# Reading a Charged, Greasy Helical Face: An Antibody Against a HEAT Repeat Protein

Let's begin with the chemical problem. Our target is a HEAT repeat domain-containing protein from Morganellaceae, and the antibody must grip a surface built mostly from helices. That surface mixes two characters. It has nonpolar side chains that want to be covered, and among them sit acids and bases that want partners of opposite charge. A binder has to bury the first group without stranding the second.

The structures and the binding effects I describe are all computed, not measured at the bench.

Here are the sequences. Binder residues carry the prefix H: for heavy chain or L: for light chain, and are numbered sequentially along each chain.

Target: MDKQIIAMLIELTFRGNDDVKIAAISALGDYQATIEQEQAIIRLIELCKDPNKEVAVSSIRSLSKLSGYFTSLK

Starting design: VH: EVQLVESGAEVKKPGSSVKVSCKASGGTIGDYDYSWVRQAPGQGLEWMGGIILLVDKANYAQKFQGRVTITADRSTSTVYMELSGLRSEDTAVYYCARLKDVIREGGLELWGRGTLVTVSS VL: QSVLTQPPSASGTPGQRVTISCSGSSSDIGRLYWYWYQQLPGTAPKLLIYRDDERPSGVPDRFSGSKSGTSASLAISGLRSEDEADYYCATWDYLLRVWVFGGGTKLTVL

This is the structural model for those sequences.
């Protein structure tokens, strides 16, 4: 279930318009399960370089939310 | 304008290793995805593996898992592919290629000219 | 791992329209974009079509791609002698970051 939902959110970051991309990015950052899906983390890091500033900012925010889980795992 | 320049042709003995370089001339390797694709004489294109430079992560085709290592050196703007345990069927032209757009699924738009690796006894 | 099957050869005469088919072995391939590469004799491959039907700058619009389910087609209209080449379909899995190439189709212009 979580793996399928995260795969769908990743797909929306490729194939959605910018508003859909931002929503998918925010959702990825809100799910604790995202931390276990390496491809989702890689995608968020890539999107920090998106030419649309709102996409890039949303990606940074989502990684920041997820970094709390990385810190607790260390 | 960046060009991918591969190292020169090599002749290798069975059981040895080869390390092919791919230099980003006229720029840097950046944070692009790079791939290595080979083509045996008279045969089709075969993807060997790639590297996601943004996170320094390589991944490999199942066929080559355990024999291929893909690395990069940002200080020399070079991506490398090393293939071990060479056999005669590894005789091929080896291409490096760069994904057009890390963000948008742009395809392998930038290709080196290829380098011939010949494995003979 | 997915397999992409192409006819080994195709042919046409100048001015005609030719299509090259590509079919995937797995239903998962239906969610991926398709790519086409042209390889002229003795040269490196060249990206011809990306994301099913988009053309890079410099590729003429007589080259077109299409997709249906787990299959894709490359169409070449107004066929020219310089179109004689090998053509490869491919998929890129954005989740696994894996490329898969078809076996290639040798196009002969008669």
């Amino acid at each position: 279930m979580d793996k399928q939902i995260i795969a769908m959110l990743i797909e929306l970051t490729f194939r959605g318009n910018d508003d859909v991309k931002i929503a998918a990015i925010s959702a990825l950052g809100d799910y604790q399960a995202t931390i276990e899906q390496e491809q989702a983390i890689i995608r968020l890091i890539e999107l920090c370089k998106d030419p649309n500033k709102e996409v890039a900012v949303s990606s940074i925010r989502s990684l920041s939310k997820l970094s709390g889980y990385f810190t607790s795992l260390k | 304008e960046v060009q991918l320049v591969e190292s020169g042709a090599e002749v290798k003995k069975p059981g040895s290793s080869v390390k092919v370089s791919c230099k980003a001339s006229g720029g840097t390797i950046g944070d692009y995805d790079y791939s290595w694709v080979r083509q045996a004489p008279g045969q089709g294109l075969e993807w060997m593996g790639g590297i996601i430079l943004l996170v320094d992560k390589a991944n490999y085709a199942q066929k080559f898992q355990g024999r291929v290592t893909i690395t990069a050196d940002r200080s020399t703007s070079t991506v490398y592919m090393e293939l071990s345990g060479l056999r005669s069927e590894d005789t091929a032209v080896y291409y490096c290629a760069r994904l057009k757009d890390v963000i948008r699924e742009g395809g392998l738009e930038l290709w080196g000219r290829g380098t011939l690796v010949t494995v003979s006894s | 791992q997915s397999v992409l099957t192409q006819p080994p050869s195709a042919s046409g005469t100048p001015g005609q329209r030719v299509t090259i088919s590509c079919s995937g072995s797995s239903s998962d391939i239906g969610r991926l974009y398709w790519y086409w590469y042209q390889q002229l004799p003795g040269t490196a491959p060249k990206l011809l079509i990306y994301r099913d039907d988009e053309r890079p700058s410099g590729v003429p619009d007589r080259f077109s791609g299409s997709k249906s389910g787990t299959s894709a087609s490359l169409a070449i209209s107004g066929l020219r002698s310089e179109d004689e080449a090998d053509y490869y379909c491919a998929t890129w899995d954005y989740l696994l970051r894996v490329w898969v190439f078809g076996g290639g189709t040798k196009l002969t212009v008669l």

On the target, Ala7, Ile10, Phe14, Ile42 and Ile45 supply the nonpolar patches. Glu11, Glu38 and Glu46 are acidic; Arg15, Arg43 and Lys49 are basic. In the starting model, H:Leu54 and H:Val55 in CDR-H2 cover the isoleucines at 42 and 45, while L:Tyr94 and L:Leu95 in CDR-L3 cover the patch around Ile10. H:Lys57 pairs with target Glu38, and L:Arg97 with target Glu46. Each variant changes several residues at once, so keep asking which mutation matters, and whether we can tell.

## 1. H:L54F, L:Y33P, L:L95P

This variant is predicted to weaken binding greatly, so the start remains the best design so far. Before the change, H:Leu54 lies against target Ile45, Glu46 and Lys49, L:Tyr33 in CDR-L1 rests on target Arg15, and L:Leu95 covers target Ala7 and Ile10. Afterward the model offers no placement we can trust, so the new contacts are unknown. Two rigid prolines in the binding loops may be part of the trouble.

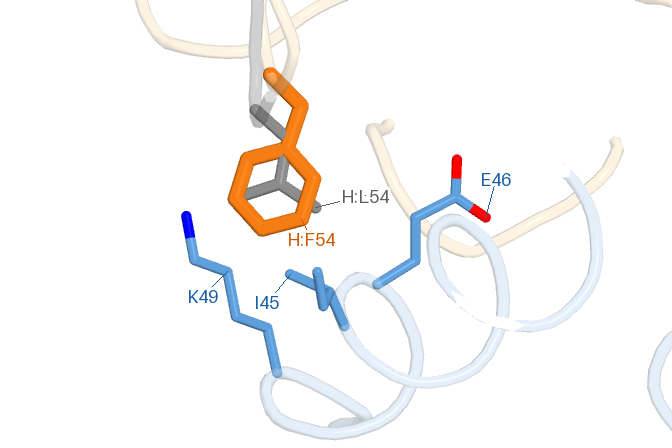
Close-up of H:L54F near target Ile45, Glu46 and Lys49, with the old side chain in gray, the new one in orange and the target's residues in blue. In every panel, a dashed line is a polar contact in that particular model; the description keeps to bonds found in a majority of the models.

## 2. H:D33P, H:L54F, L:W92Y

Predicted affinity falls, and the best design so far stands. H:Asp33 in CDR-H1 sits close to target Glu46, acid near acid, and H:Pro33 removes that repulsion but makes no steady contact. H:Phe54 keeps all of leucine's neighbors. L:Trp92 only grazes target Phe14, and L:Tyr92 does not hold even that. Elsewhere H:Ile103 reaches target Glu46 and L:Arg31 forms a salt bridge with target Glu11. These contacts do not explain the loss.

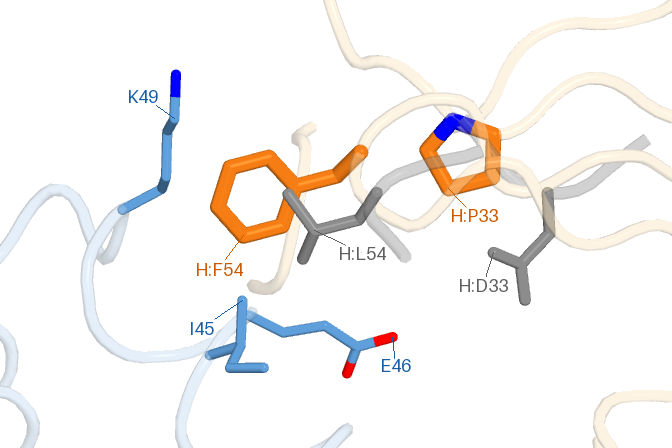
Close-up of H:L54F and H:D33P with target Ile45, Glu46 and Lys49.

## 3. H:L54F, L:Y33F, L:L95R

The combination is expected to hurt binding badly, and nothing is carried forward. Again the modelled pose is too uncertain to read. What we know is what was at stake: H:Leu54 on target Ile45, L:Tyr33 on target Arg15, and L:Leu95 on target Ala7 and Ile10. Placing a charged arginine where leucine met a nonpolar patch is a plausible cause, but the three mutations cannot be separated.

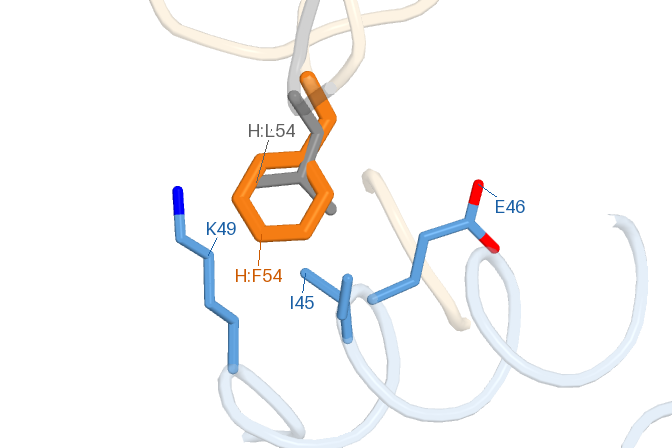
Close-up of H:L54F beside target Ile45, Glu46 and Lys49.

## 4. H:D31W, H:V102I, L:R51F

Binding is predicted to be much weaker, so the start is still our reference. H:Asp31 in CDR-H1 forms a salt bridge with target Lys49, H:Val102 in CDR-H3 leans on target Glu46, and L:Arg51 in CDR-L2 lightly brushes target Phe14. The variant's own pose is not reliable. Tryptophan cannot replace aspartate's charge opposite that lysine, which may contribute.

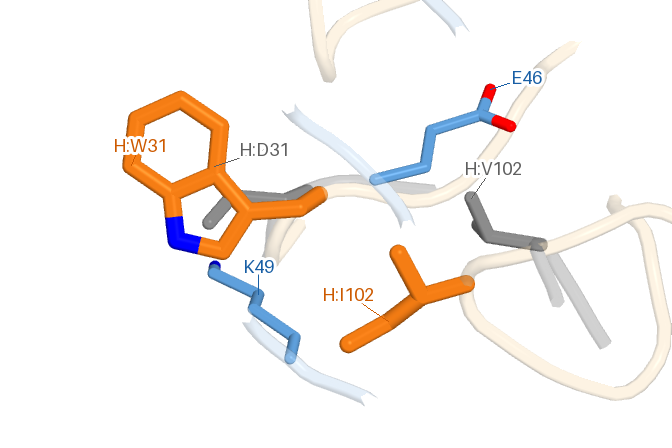
Close-up of H:V102I and H:D31W, laid onto the earlier design's pose, with target Glu46 and Lys49.

## 5. H:E105W, L:Y94N, L:R97A

This variant is predicted to impair binding severely, and the best design so far is unchanged. H:Glu105 in CDR-H3 touches target Phe14 and pairs with target Arg15. L:Tyr94 covers target Ile10, Glu11 and Phe14 and hydrogen-bonds to Glu11, while L:Arg97 forms its salt bridge with target Glu46. No dependable pose shows what replaces them. Asparagine and alanine are both smaller than what they replace, so lost coverage is a reasonable suspicion.

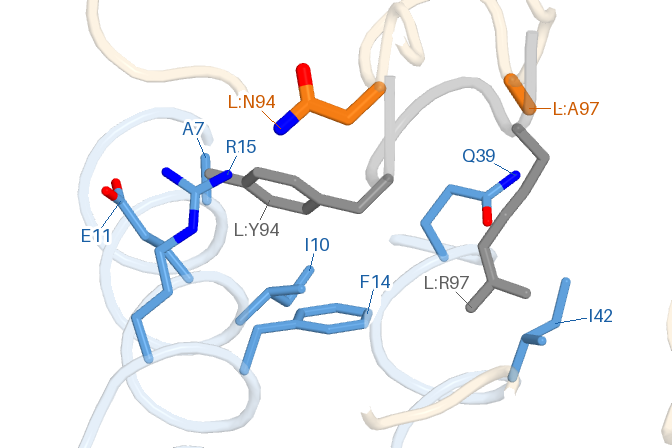
Close-up of L:Y94N and L:R97A, laid onto the earlier design's pose, near target Ala7, Ile10, Glu11, Phe14, Arg15, Gln39 and Ile42.

## 6. L:Y94D, L:L95M, L:R97K

Predicted affinity falls steeply, so these CDR-L3 mutations are dropped. Tyrosine at 94 had served target Ile10, Glu11 and Phe14, leucine at 95 target Ala7 and Ile10, and arginine at 97 target Glu46. The new arrangement cannot be modelled with confidence. L:Asp94 would bring a negative charge toward target Glu11, a likely mismatch. Methionine and lysine are milder changes, yet the variant gives neither a separate verdict.

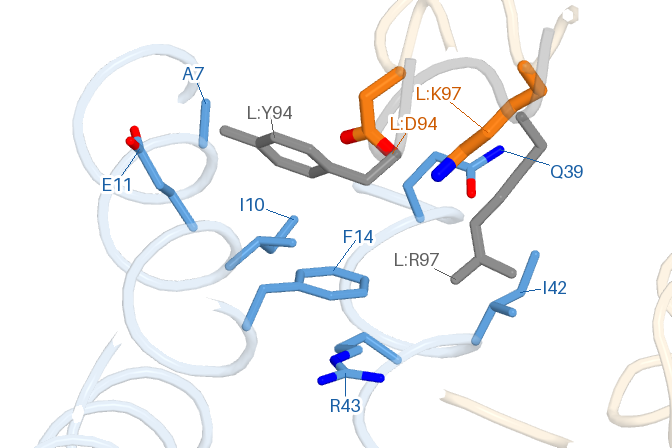
Close-up of L:Y94D and L:R97K, laid onto the earlier design's pose, with target Ala7, Ile10, Glu11, Phe14, Gln39, Ile42 and Arg43.

## 7. H:V102S, L:Y33F, L:W99V

This one is predicted to strengthen binding, and all three mutations enter the best design so far. H:Val102 had leaned on target Glu46; H:Ser102 makes only light contact with Phe14, Arg43 and Glu46 of the target. L:Phe33 keeps target Arg15 and adds Phe14. L:Val99, like the tryptophan before it, has no steady contact. The side chain of L:Arg51 now hydrogen-bonds to the backbone of target Phe14, though L:Arg31 loses its backbone hydrogen bond to target Arg15. The new aromatic contact may help, but the credit stays shared.

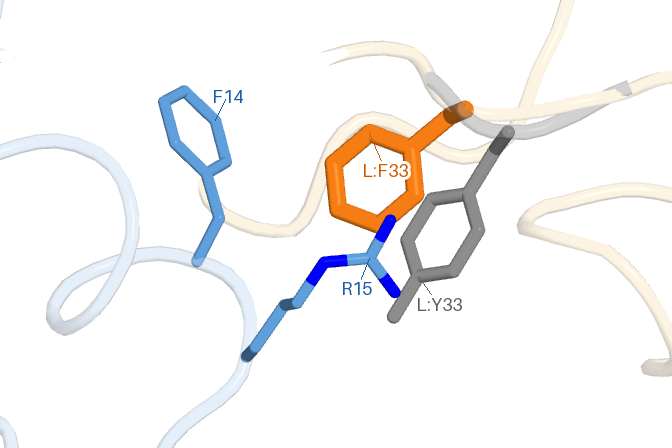
Close-up of L:Y33F with target Phe14 and Arg15.

## 8. H:I103V, L:D52S, L:Y94N

Against this improved design, the variant is expected to hurt binding greatly, and it is set aside. H:Val103 keeps the backbone hydrogen bond to target Arg43 and the contact with Asp50 but loses Lys49. L:Ser52 in CDR-L2 loses aspartate's salt bridge with target Arg15, as expected for a side chain without charge. L:Asn94 retains only target Phe14, giving up Ile10, Glu11 and tyrosine's hydrogen bonds. H:Arg104 gains salt bridges with target Asp18 and Asp50, but they come with a large predicted loss overall.

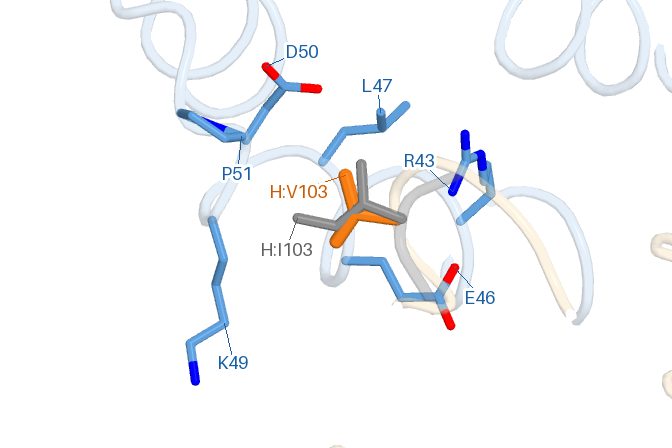
Close-up of H:I103V with target Arg43, Glu46, Leu47, Lys49, Asp50 and Pro51.

## 9. H:V55W, L:R51S, L:D52E

Predicted binding weakens sharply, so the best design so far keeps its valine, arginine and aspartate. On paper H:Trp55 looks generous: it holds target Ile42 and Ile45 and adds both packing and a hydrogen bond with Glu38. L:Glu52 preserves the salt bridge with target Arg15. L:Ser51, however, loses the hydrogen bond to the backbone of target Phe14, and H:Leu54 lets go of target Lys49. Tryptophan's bulk may disturb its neighbors, but the contacts do not settle it.

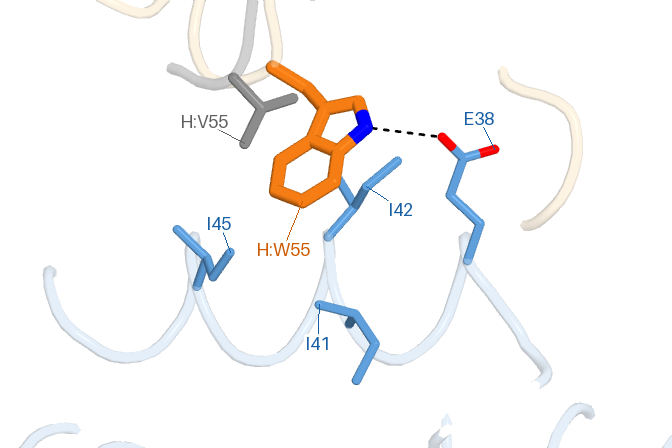
Close-up of H:V55W with target Glu38, Ile41, Ile42 and Ile45.

## 10. L:R51V, L:W92L, L:L95Q

The predicted effect is a large loss, and none of the three is kept. In the best design so far, L:Arg51 hydrogen-bonds to the backbone of target Phe14, L:Trp92 lies against that same phenylalanine, and L:Leu95 covers target Ala7. The variant's pose is too doubtful to show their replacements. Valine's side chain cannot form arginine's hydrogen bond, which may account for some of the damage.

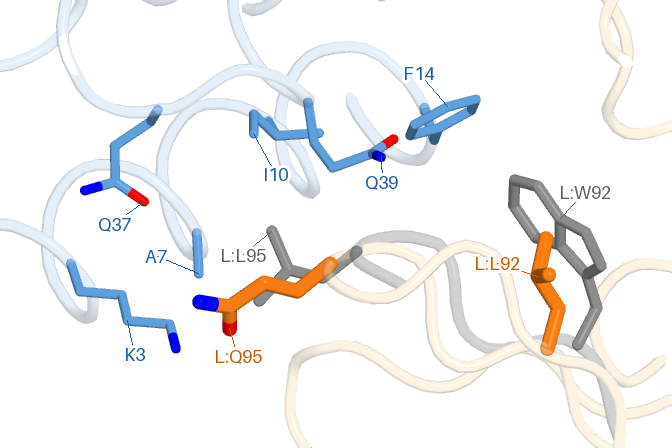
Close-up of L:L95Q and L:W92L with target Lys3, Ala7, Ile10, Phe14, Gln37 and Gln39.

## 11. H:L54P, L:F33Y, L:Y94L

This combination is predicted to impair binding, so the best design so far holds. H:Pro54 merely skims target Ile45, where leucine had also covered Glu46 and Lys49. L:Tyr33 keeps target Phe14 and Arg15 and even gains a hydrogen bond to the backbone of Phe14. L:Leu94 still meets target Glu11 and Phe14 but loses Ile10 and both of tyrosine's hydrogen bonds, since leucine has no polar group to make them. The losses at 54 and 94 fit the result without dividing the blame.

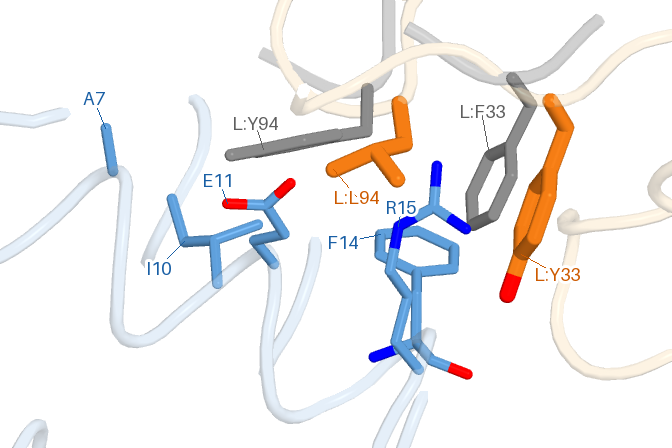
Close-up of L:Y94L and L:F33Y with target Ala7, Ile10, Glu11, Phe14 and Arg15.

## 12. H:R104L, L:L32Y, L:R97T

Predicted affinity drops a long way, and the variant is not carried forward. H:Arg104 has no steady partner to lose. L:Leu32 in CDR-L1 hydrogen-bonds through its backbone to target Arg15, and L:Arg97 bonds to target Gln39 and forms a salt bridge with Glu46. We have no trustworthy view of the new side chains. Threonine lacks the positive charge that answers Glu46, a plausible part of the cost.

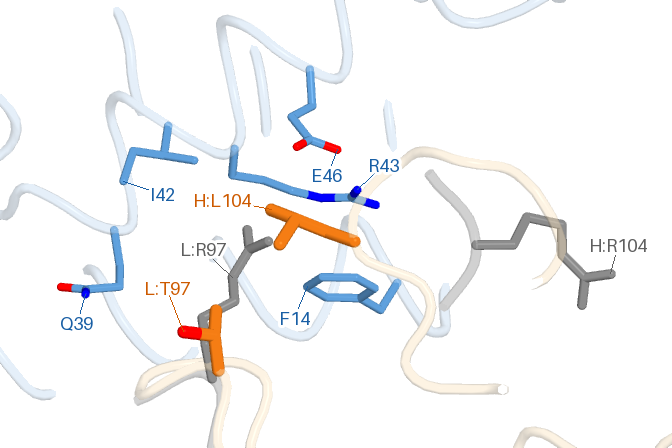
Close-up of L:R97T and H:R104L with target Phe14, Gln39, Ile42, Arg43 and Glu46.

## 13. L:W92F, L:Y94F, L:R97Y

Binding is predicted to weaken, and the best design so far remains in place. L:Phe92 has only a slight touch on target Phe14. L:Phe94 covers target Ala7, Ile10, Glu11 and Phe14 but, without a hydroxyl, makes no side-chain hydrogen bonds. L:Tyr97 settles on target Gln39 and Ile42, abandoning the salt bridge with Glu46. H:Glu105 gains a salt bridge with target Arg43, evidently not enough to compensate. Lost polar pairing is a fair inference, with no single mutation isolated.

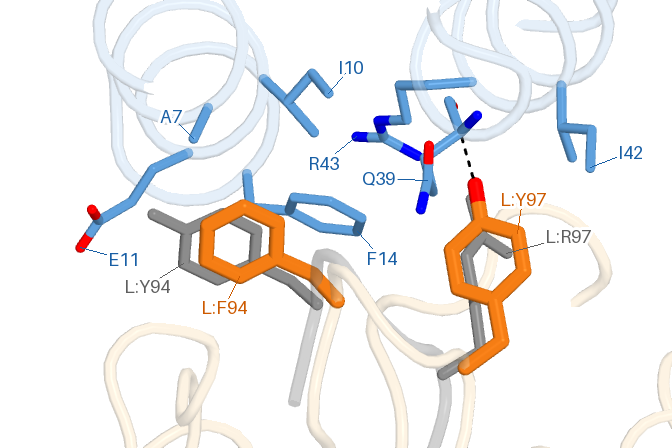
Close-up of L:Y94F and L:R97Y with target Ala7, Ile10, Glu11, Phe14, Gln39, Ile42 and Arg43.

## 14. H:S102N, L:F33L, L:R97S

This variant is expected to hurt binding a great deal, so its mutations are discarded. H:Asn102 moves onto target Lys49. L:Leu33 still covers target Phe14 and Arg15, though it is no longer aromatic. L:Ser97 is left with a faint touch on target Gln39. H:Arg104 does take up a salt bridge with target Glu46, so that acid is not simply abandoned. The contacts leave the size of the loss unexplained.

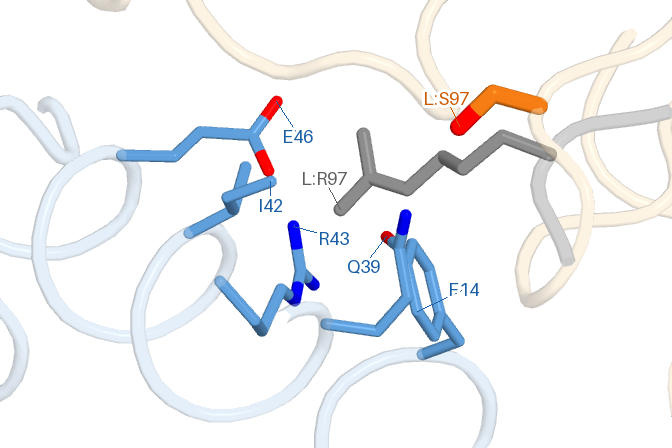
Close-up of L:R97S with target Phe14, Gln39, Ile42, Arg43 and Glu46.

## 15. L:G30K, L:R51L, L:R97K

The model predicts much weaker binding, and we return to the best design so far. There, L:Gly30 in CDR-L1 just grazes target Glu11, L:Arg51 holds the backbone of target Phe14, and L:Arg97 serves Gln39 and Glu46. No clear pose emerges for the variant. L:Leu51 cannot make arginine's hydrogen bond, a possible factor. L:Lys97 retains the positive charge, but its own effect is hidden.

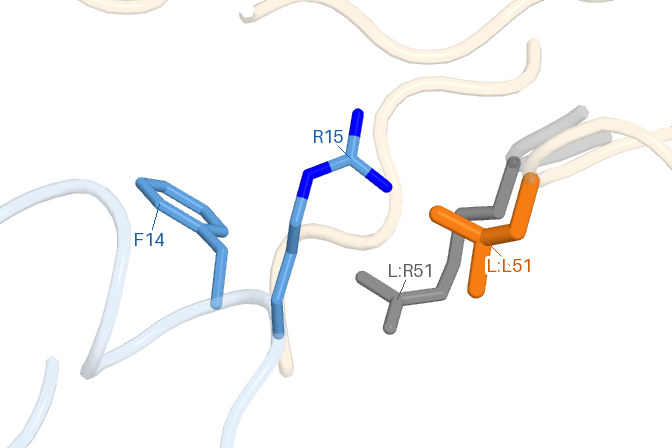
Close-up of L:R51L, laid onto the earlier design's pose, with target Phe14 and Arg15.

## 16. H:D31A, H:E105G, L:L96V

Here predicted affinity rises, and all three mutations join the best design so far. H:Ala31 gives up the salt bridge with target Lys49. H:Gly105 barely meets target Phe14, where glutamate had rested, and L:Val96 comes lightly near Gln39. H:Ser102 gains a hydrogen bond to target Glu46, while L:Tyr94 loses its bond to Glu11 and L:Arg97 its bond to Gln39. An acid is a poor match for nonpolar Phe14, so removing it may cost little; the contacts do not explain the gain fully.

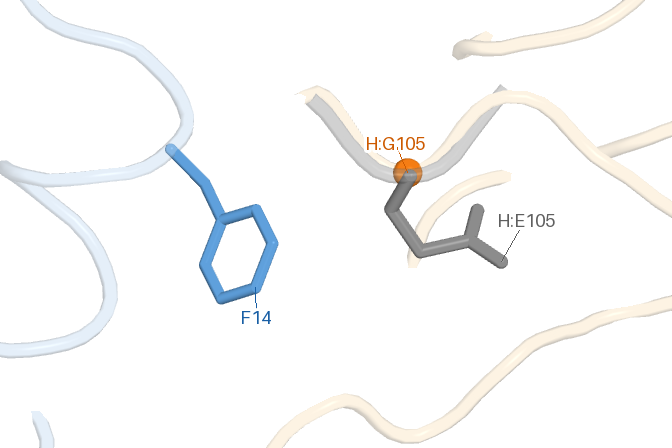
Close-up of H:E105G with target Phe14.

## The final design

The overall best is the design from variant 16, which also carries the mutations from variant 7. It is predicted to bind far better than the start, and its modelled interface earns moderate confidence.

Final design: VH: EVQLVESGAEVKKPGSSVKVSCKASGGTIGAYDYSWVRQAPGQGLEWMGGIILLVDKANYAQKFQGRVTITADRSTSTVYMELSGLRSEDTAVYYCARLKDSIRGGGLELWGRGTLVTVSS VL: QSVLTQPPSASGTPGQRVTISCSGSSSDIGRLFWYWYQQLPGTAPKLLIYRDDERPSGVPDRFSGSKSGTSASLAISGLRSEDEADYYCATWDYLVRVVVFGGGTKLTVL

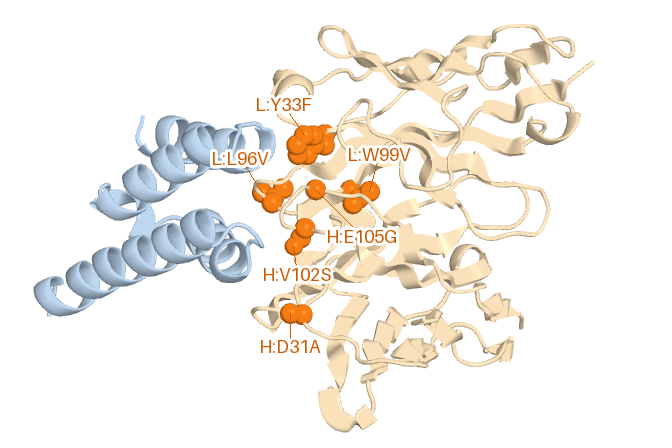
The whole final complex, with the target in pale blue, the binder in pale orange, and the side chains that differ from the start as orange spheres.

## What this target wants from a binder

The predictions favor a nonpolar CDR-H2 ridge, with leucine at H:54 and valine at H:55 over target Ile42 and Ile45. Larger aromatics there never accompany a gain, even when they keep the contacts. H:Lys57, never varied, pairs with target Glu38.

On the light chain, they favor aromatic residues at L:33, L:92 and L:94 around target Phe14, with phenylalanine at L:33 in the best design. Tyrosine at L:94 outlasts every replacement, though its bond to Glu11 proves dispensable. L:Leu95 suits the patch at Ala7 and Ile10; proline, arginine, methionine and glutamine all appear only in losing combinations.

For polar partners, keep L:Arg51 for the backbone of target Phe14, L:Asp52 for Arg15 and L:Arg97 for Glu46. Lysine at L:97 fares no better than uncharged substitutes, so charge alone may not suffice. In CDR-H3, small, polar H:Ser102 can bond to Glu46, and H:Ile103 holds Arg43 through its backbone.

Avoid prolines in these contact loops, and polar or charged side chains over the nonpolar patch. Don't assume every salt bridge is worth keeping: those of H:Asp31 and H:Glu105 are gone from the best design. Since mutations always arrived together, treat each of these as a lead, not a proven rule.